Side-chain replacements in a nanobody modelled against a HicA family toxin

Target, a type II toxin-antitoxin system HicA family toxin from Actinomycetes: MPNFPACRGRELLAAVKRLGYTVTRQSGSHRTMEAPGRPRLLFSFHDNAEVPPGLVRKVLVRDIGLDVDTALDILKG

Starting nanobody (VHH): QVQLVESGGGLVQAGGSLRLSCAASGFTFRIWAMYWYRQAPGKEREWVAAILPYNGKTEYADSVKGRFTISRDNAKNTVYLQMNSLKPEDTAVYYCYVELDGSYWGQGTQVTVSA

The site comprised the target's helical residues Lys17 to Leu19, Thr70, Asp73 and Ile74, the strand residue Thr22, and loop residues including Gly20, Pro36 to Arg38, Asp67 and the terminal Gly77. The nanobody, numbered sequentially rather than by an antibody scheme, met it with all three CDRs and framework Trp47. Every structure and effect described here was computed, not measured. Each step modified the best design so far, the incumbent, and was compared with it.

Step 1. E99R was strongly disfavored by the calculation. The binder's Glu99, in CDR3, had rested against target Thr22. Arginine reversed the charge and lengthened the side chain, but the variant could not be placed reliably, leaving the cause open. The starting design remained the incumbent.

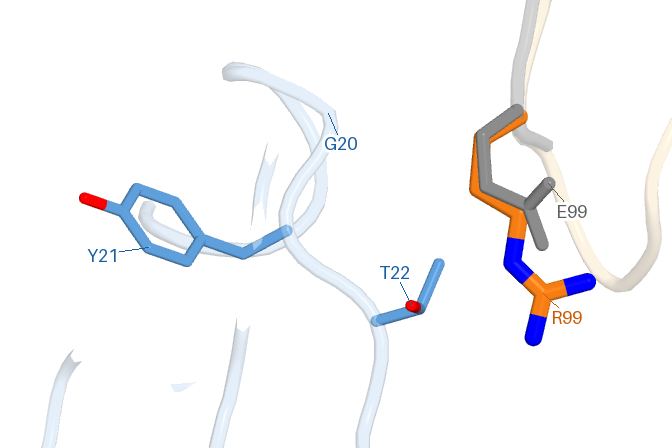
E99R near target Gly20, Tyr21 and Thr22, with the old side chain gray, the new one orange and target residues blue. The close-ups each come from a single predicted structure, whose polar contacts are dashed; some don't hold up in repeat predictions, and the text doesn't count them.

Step 2. P53Y/Y54F/E99D came out far behind in the prediction. In CDR2, Pro53 had grazed target Arg18, Leu19 and Ile74, while Tyr54 had lain against Asp73 and Ile74 and hydrogen-bonded to the backbone of Asp73 and Gly77. No dependable complex emerged, and the effects of enlarging residue 53, removing a hydroxyl and shortening Glu99 could not be separated.

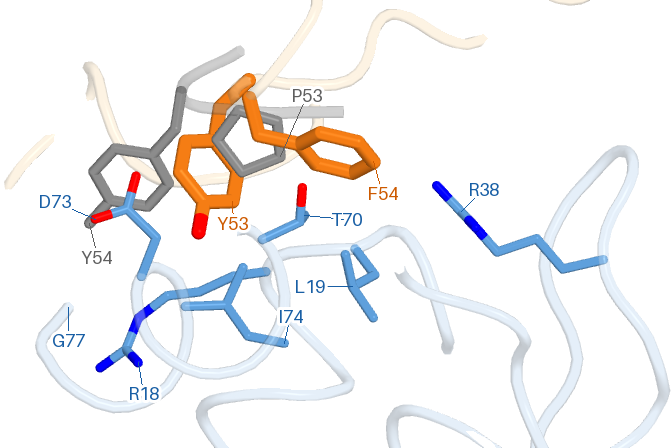
Y54F and P53Y with target Arg18, Leu19, Asp73, Ile74 and Gly77.

Step 3. I31Y/A33I/Y54N was predicted to bind much more weakly. In CDR1, Ile31 had touched target Arg18 and Gly77, and Ala33 had met Leu19 while making a backbone-to-backbone hydrogen bond with Arg18. The variant's placement was uncertain. Crowding near that bond and loss of the ring at 54 were both plausible causes.

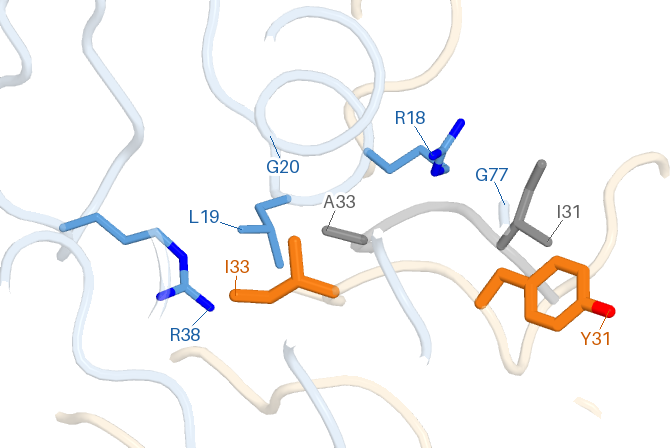
A33I and I31Y with target Arg18, Leu19 and Gly77.

Step 4. With P53W, the modelled interaction became far weaker, and no trustworthy arrangement was found. Although the binder's Pro53 had made only slight contact, an indole may not have fitted beside target Leu19 and Ile74, or CDR2 may have needed proline's rigidity.

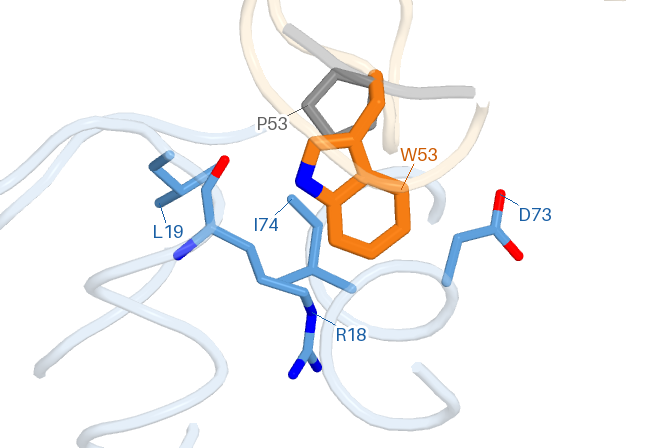
P53W, laid onto the earlier design's pose, with target Arg18, Leu19, Asp73 and Ile74.

Step 5. The calculation heavily disfavored Y54Q and left the binding mode unresolved. Glutamine could still form hydrogen bonds but lacked the flat ring that the binder's Tyr54 had laid against target Asp73 and Ile74. This suggested that hydrogen-bonding capacity alone was insufficient there.

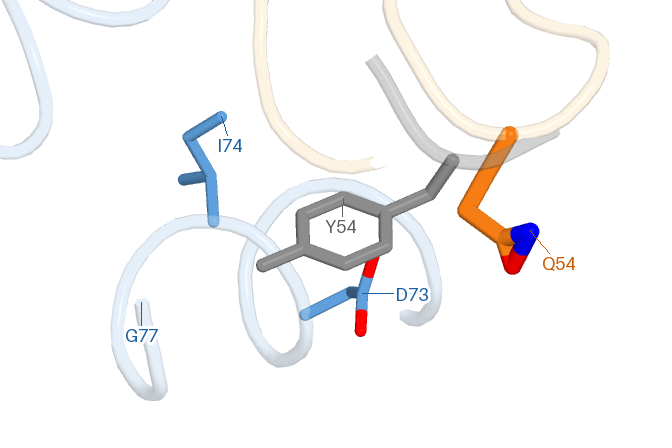
Y54Q with target Asp73, Ile74 and Gly77.

Step 6. W32E fell far behind in the prediction. Trp32 of CDR1 had leaned on target Arg18, and the variant had no credible placement. Glutamate complemented the arginine's charge, but a broad aromatic surface apparently suited that long side chain better.

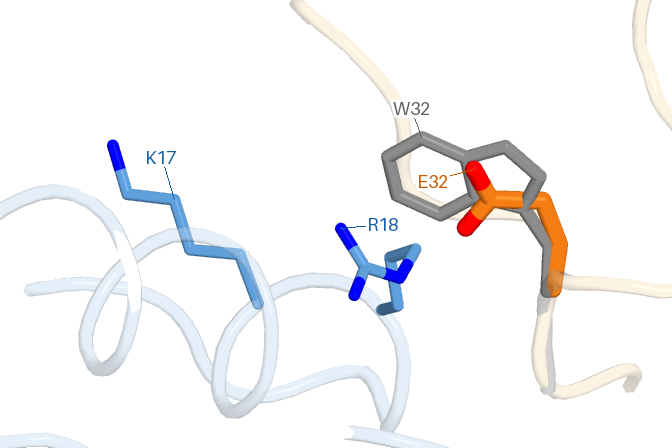
W32E, laid onto the earlier design's pose, beside target Lys17 and Arg18.

Step 7. Y35H was predicted to bind far more weakly. Tyr35 of CDR1 had covered target Gly20 and Pro36 and hydrogen-bonded to the Leu19 backbone. The smaller, more polar imidazole may have covered this nonpolar patch poorly, although the model was too uncertain to show it. The starting design still stood.

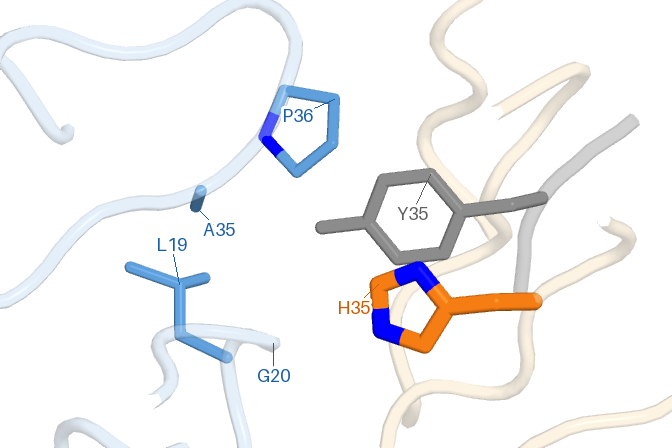
Y35H with target Leu19, Gly20, Ala35 and Pro36.

Step 8. I31T/Y35F/L52I came out far ahead in the prediction and became the incumbent. Thr31 kept target Gly77 but lost Arg18. Phe35 still covered Gly20 and Pro36, without the hydrogen bond to Leu19. In CDR2, Ile52 retained Leu19 but gave up leucine's contact with Arg38. Elsewhere, the binder's Trp32 gained target Lys17, and its Glu59 lost a salt bridge to Arg38. The gain thus came despite lost polar bonds, perhaps through a better nonpolar fit, but this step could not credit any one replacement.

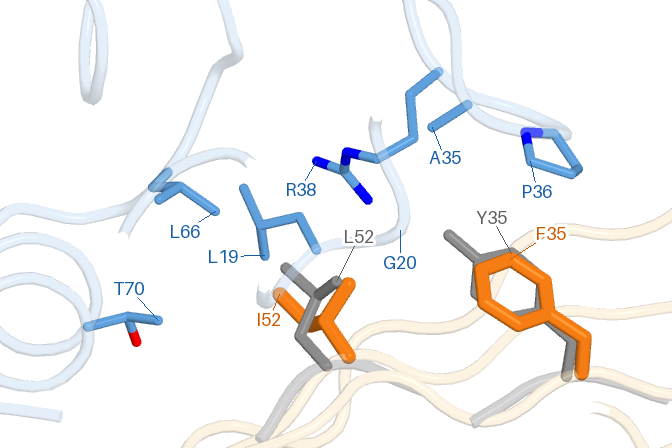
Y35F and L52I with target Leu19, Gly20, Pro36 and Arg38.

Step 9. F35M/A50L/Y54R was strongly disfavored by the calculation. The nanobody adopted a different pose: Met35 met target Arg18 instead of Gly20 and Pro36, and CDR2 residue 50, which had barely reached Pro36, now lay against Ile74. Arg54 formed a salt bridge and a backbone hydrogen bond with target Asp73, but also pressed against the like-charged Lys76. The new pairing evidently did not compensate for the rearrangement.

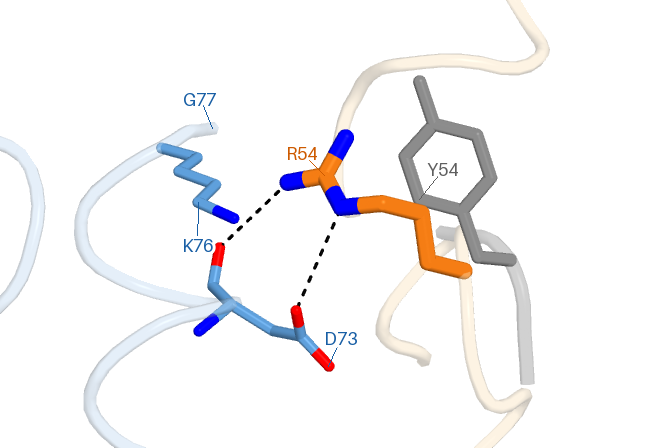
Y54R, with the old binder laid onto the new pose, near target Asp73, Lys76 and Gly77.

Step 10. W32Q/Y54H/E99W made the modelled interaction much weaker and gave no reliable complex. It removed the indole beside target Lys17 and Arg18, put a smaller ring at the Asp73 and Ile74 contact, and added bulk near Thr22. The loss resembled those of steps 5 and 6 but could not be apportioned.

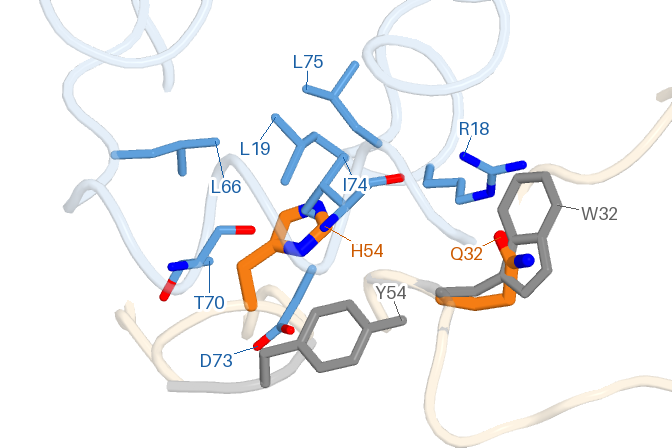
Y54H and W32Q, laid onto the earlier design's pose, with target Arg18, Leu19, Asp73 and Ile74.

Step 11. F35Y came out far behind in the prediction. It returned only a hydroxyl to the ring over target Gly20 and Pro36, yet the nanobody could no longer be positioned with confidence. Phenylalanine therefore mattered in the incumbent, although the starting design had accommodated tyrosine.

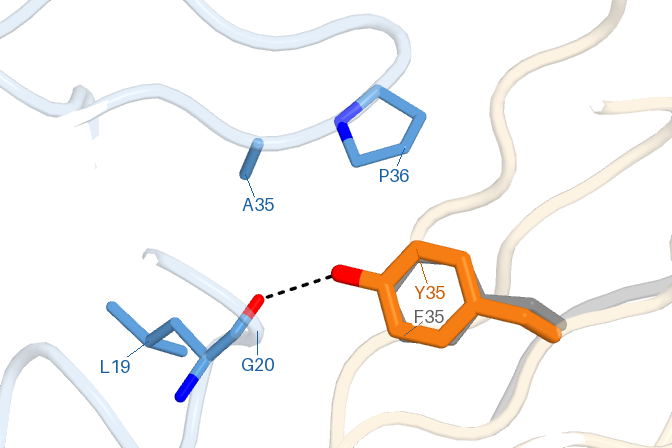
F35Y with target Leu19, Gly20, Ala35 and Pro36.

Step 12. T31Q/W32T/N55Y was predicted to bind much more weakly. In the incumbent, Asn55 of CDR2 sat against target Thr70 and hydrogen-bonded to it and to Asp67, a role suited to a compact amide. Tyrosine there, a longer residue by Gly77 and removal of the Trp32 ring could each have contributed, but the complex was too poorly defined to tell.

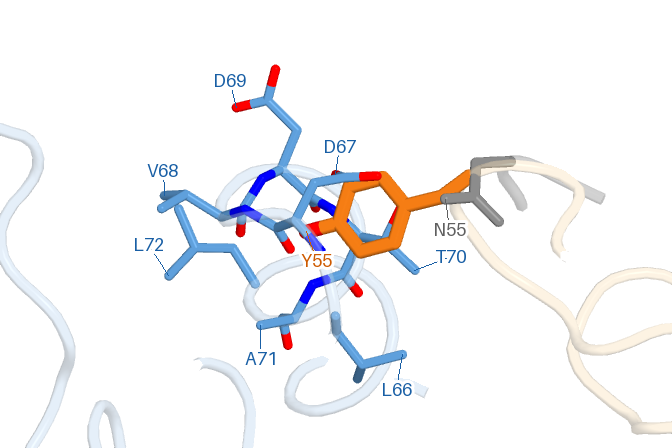
N55Y, laid onto the earlier design's pose, with target Leu66, Asp67 and Thr70.

Step 13. E99R, now made in the step 8 design, was heavily disfavored by the calculation. Arg99 touched target Thr22 just as glutamate had, so the contacts did not explain the loss. Positive charge might have been unwelcome near a site bearing Lys17, Arg18 and Arg38.

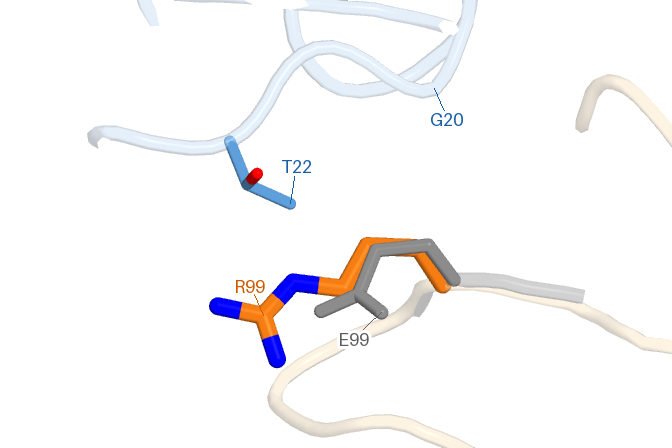
E99R beside target Gly20 and Thr22.

Step 14. Y54F was predicted to bind more tightly and was carried forward as the incumbent. Phe54 preserved the contacts with target Asp73 and Ile74 while giving up the hydrogen bond to the Gly77 backbone. The ring thus appeared to be the useful part, and the hydroxyl may not have repaid the cost of shedding its water. This also pointed to the other replacements as the likelier trouble in step 2.

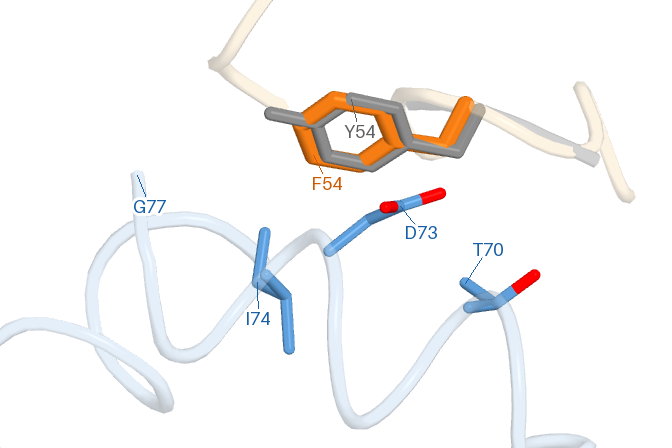
Y54F with target Thr70, Asp73, Ile74 and Gly77.

Step 15. With F35Y/I52D/F54Y, the modelled interaction became far weaker. Tyr35 hydrogen-bonded to target Arg38 and the Leu19 backbone, Asp52 exchanged Leu19 for a salt bridge with Arg38, and Tyr54 bonded to the backbone of Asp73 and Gly77. The binder's Thr31 left Gly77 and bonded to Arg18, Pro53 settled against Leu19, and Asn55 lost its bonds to Asp67 and Thr70. The added polar links may have cost more in desolvation and displaced contacts than they returned.

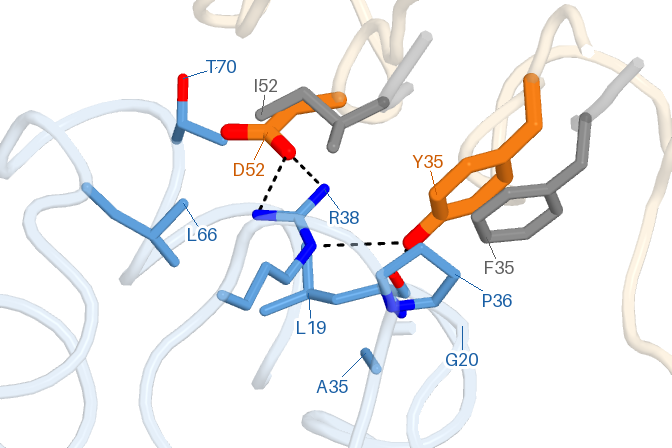
F35Y and I52D with target Leu19, Gly20, Pro36 and Arg38.

Step 16. F54V/N55D/E59S fell far behind in the prediction, without a convincing binding mode. Valine removed the ring from target Asp73 and Ile74, aspartate put a negative charge where Asn55 had bonded to the acidic Asp67, and serine shortened the CDR2 residue that had touched Gly37. Any of these could have been responsible.

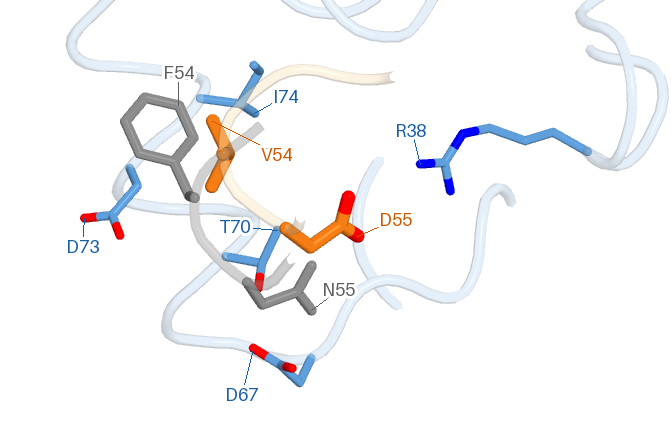
F54V and N55D with target Asp67, Thr70, Asp73 and Ile74.

Step 17. The calculation strongly disfavored T31L/F54V/E99L. Leu31 kept target Gly77 and Leu99 added Gly20 to its Thr22 contact, but Val54 lost Ile74 and only brushed Asp73. The binder's Trp32 also lost Lys17, and Asn55 its bond to Asp67. Valine seemed too short to substitute for the ring, though its effect was not isolated.

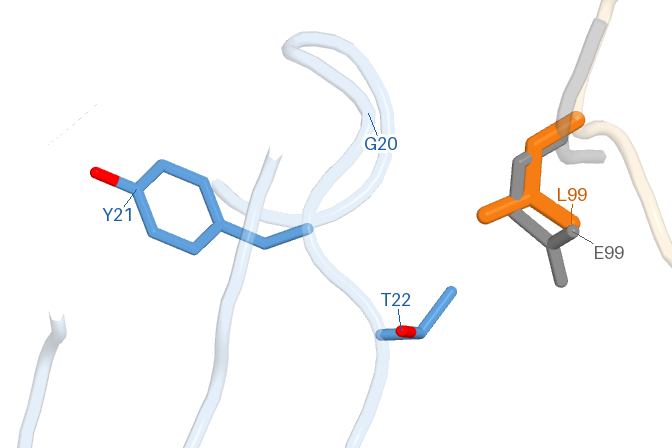
E99L with target Gly20, Tyr21 and Thr22.

Step 18. F35Y, this time alongside Phe54, was predicted to bind far more weakly. Tyr35 kept target Gly20 and Pro36 and regained the hydrogen bond to the Leu19 backbone, so the contacts alone did not account for the result. Together with steps 7 and 11, it suggested that a polar group was costly at this patch even when it found a partner.

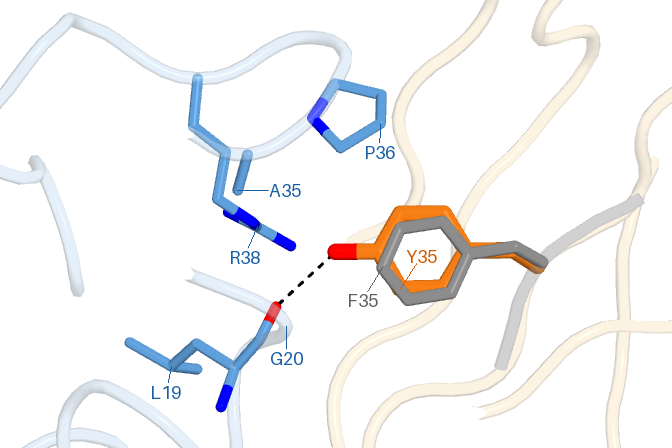
F35Y with target Leu19, Gly20, Pro36 and Arg38.

Step 19. I52D left the modelled interaction much weaker. Asp52 formed a salt bridge with target Arg38 but abandoned Leu19. The binder's Thr31 gained hydrogen bonds to Arg18 and Pro53 moved against Leu19, while Glu59 lost Gly37. Nonpolar cover of Leu19 from position 52 was apparently worth more than the charge pair, and the incumbent was retained.

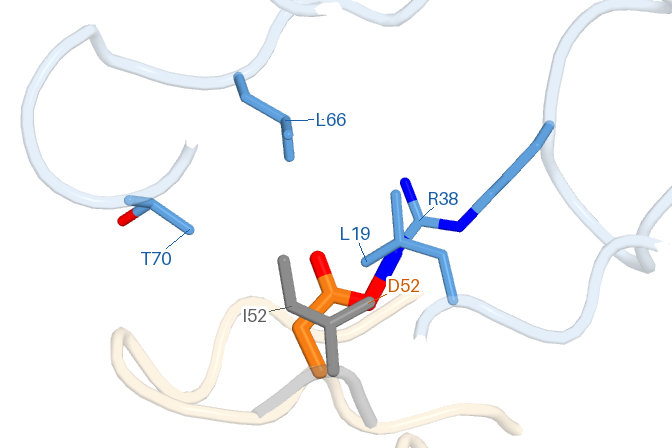
I52D with target Leu19, Arg38, Leu66 and Thr70.

The best design overall was that of step 14, carrying I31T/Y35F/L52I/Y54F. It came out far ahead of the starting nanobody in the prediction, with a confidently modelled interface.

Final sequence: QVQLVESGGGLVQAGGSLRLSCAASGFTFRTWAMFWYRQAPGKEREWVAAIIPFNGKTEYADSVKGRFTISRDNAKNTVYLQMNSLKPEDTAVYYCYVELDGSYWGQGTQVTVSA

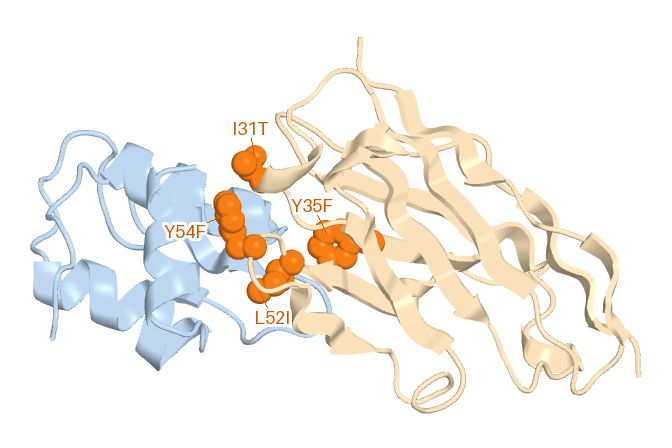
The final complex, with the target pale blue, the binder pale orange and side chains differing from the start as orange spheres.

For this target, the predictions favored an interface carried by aromatic and aliphatic side chains in CDR1 and CDR2. The clearest preferences were for phenylalanine at binder position 35, over target Gly20 and Pro36, and at 54, against Asp73 and Ile74. They also favored tryptophan at 32 beside Lys17 and Arg18, a nonpolar residue such as isoleucine at 52 against Leu19, and proline over tryptophan at 53. The best model further kept Ala33 bonded to the Arg18 backbone, Asn55 bonded to Asp67 and Thr70, Thr31 by Gly77, and Trp47 and Glu59 at the loop containing Gly37, although none of these was tested alone.

The calculation disfavored ring hydroxyls at 35 and 54, smaller polar substitutes for the aromatic residues, aspartate at 52, and arginine in place of Glu99. An added hydrogen bond or salt bridge was a poor guide to predicted affinity here, and the better designs kept their nonpolar contacts while giving up some polar ones.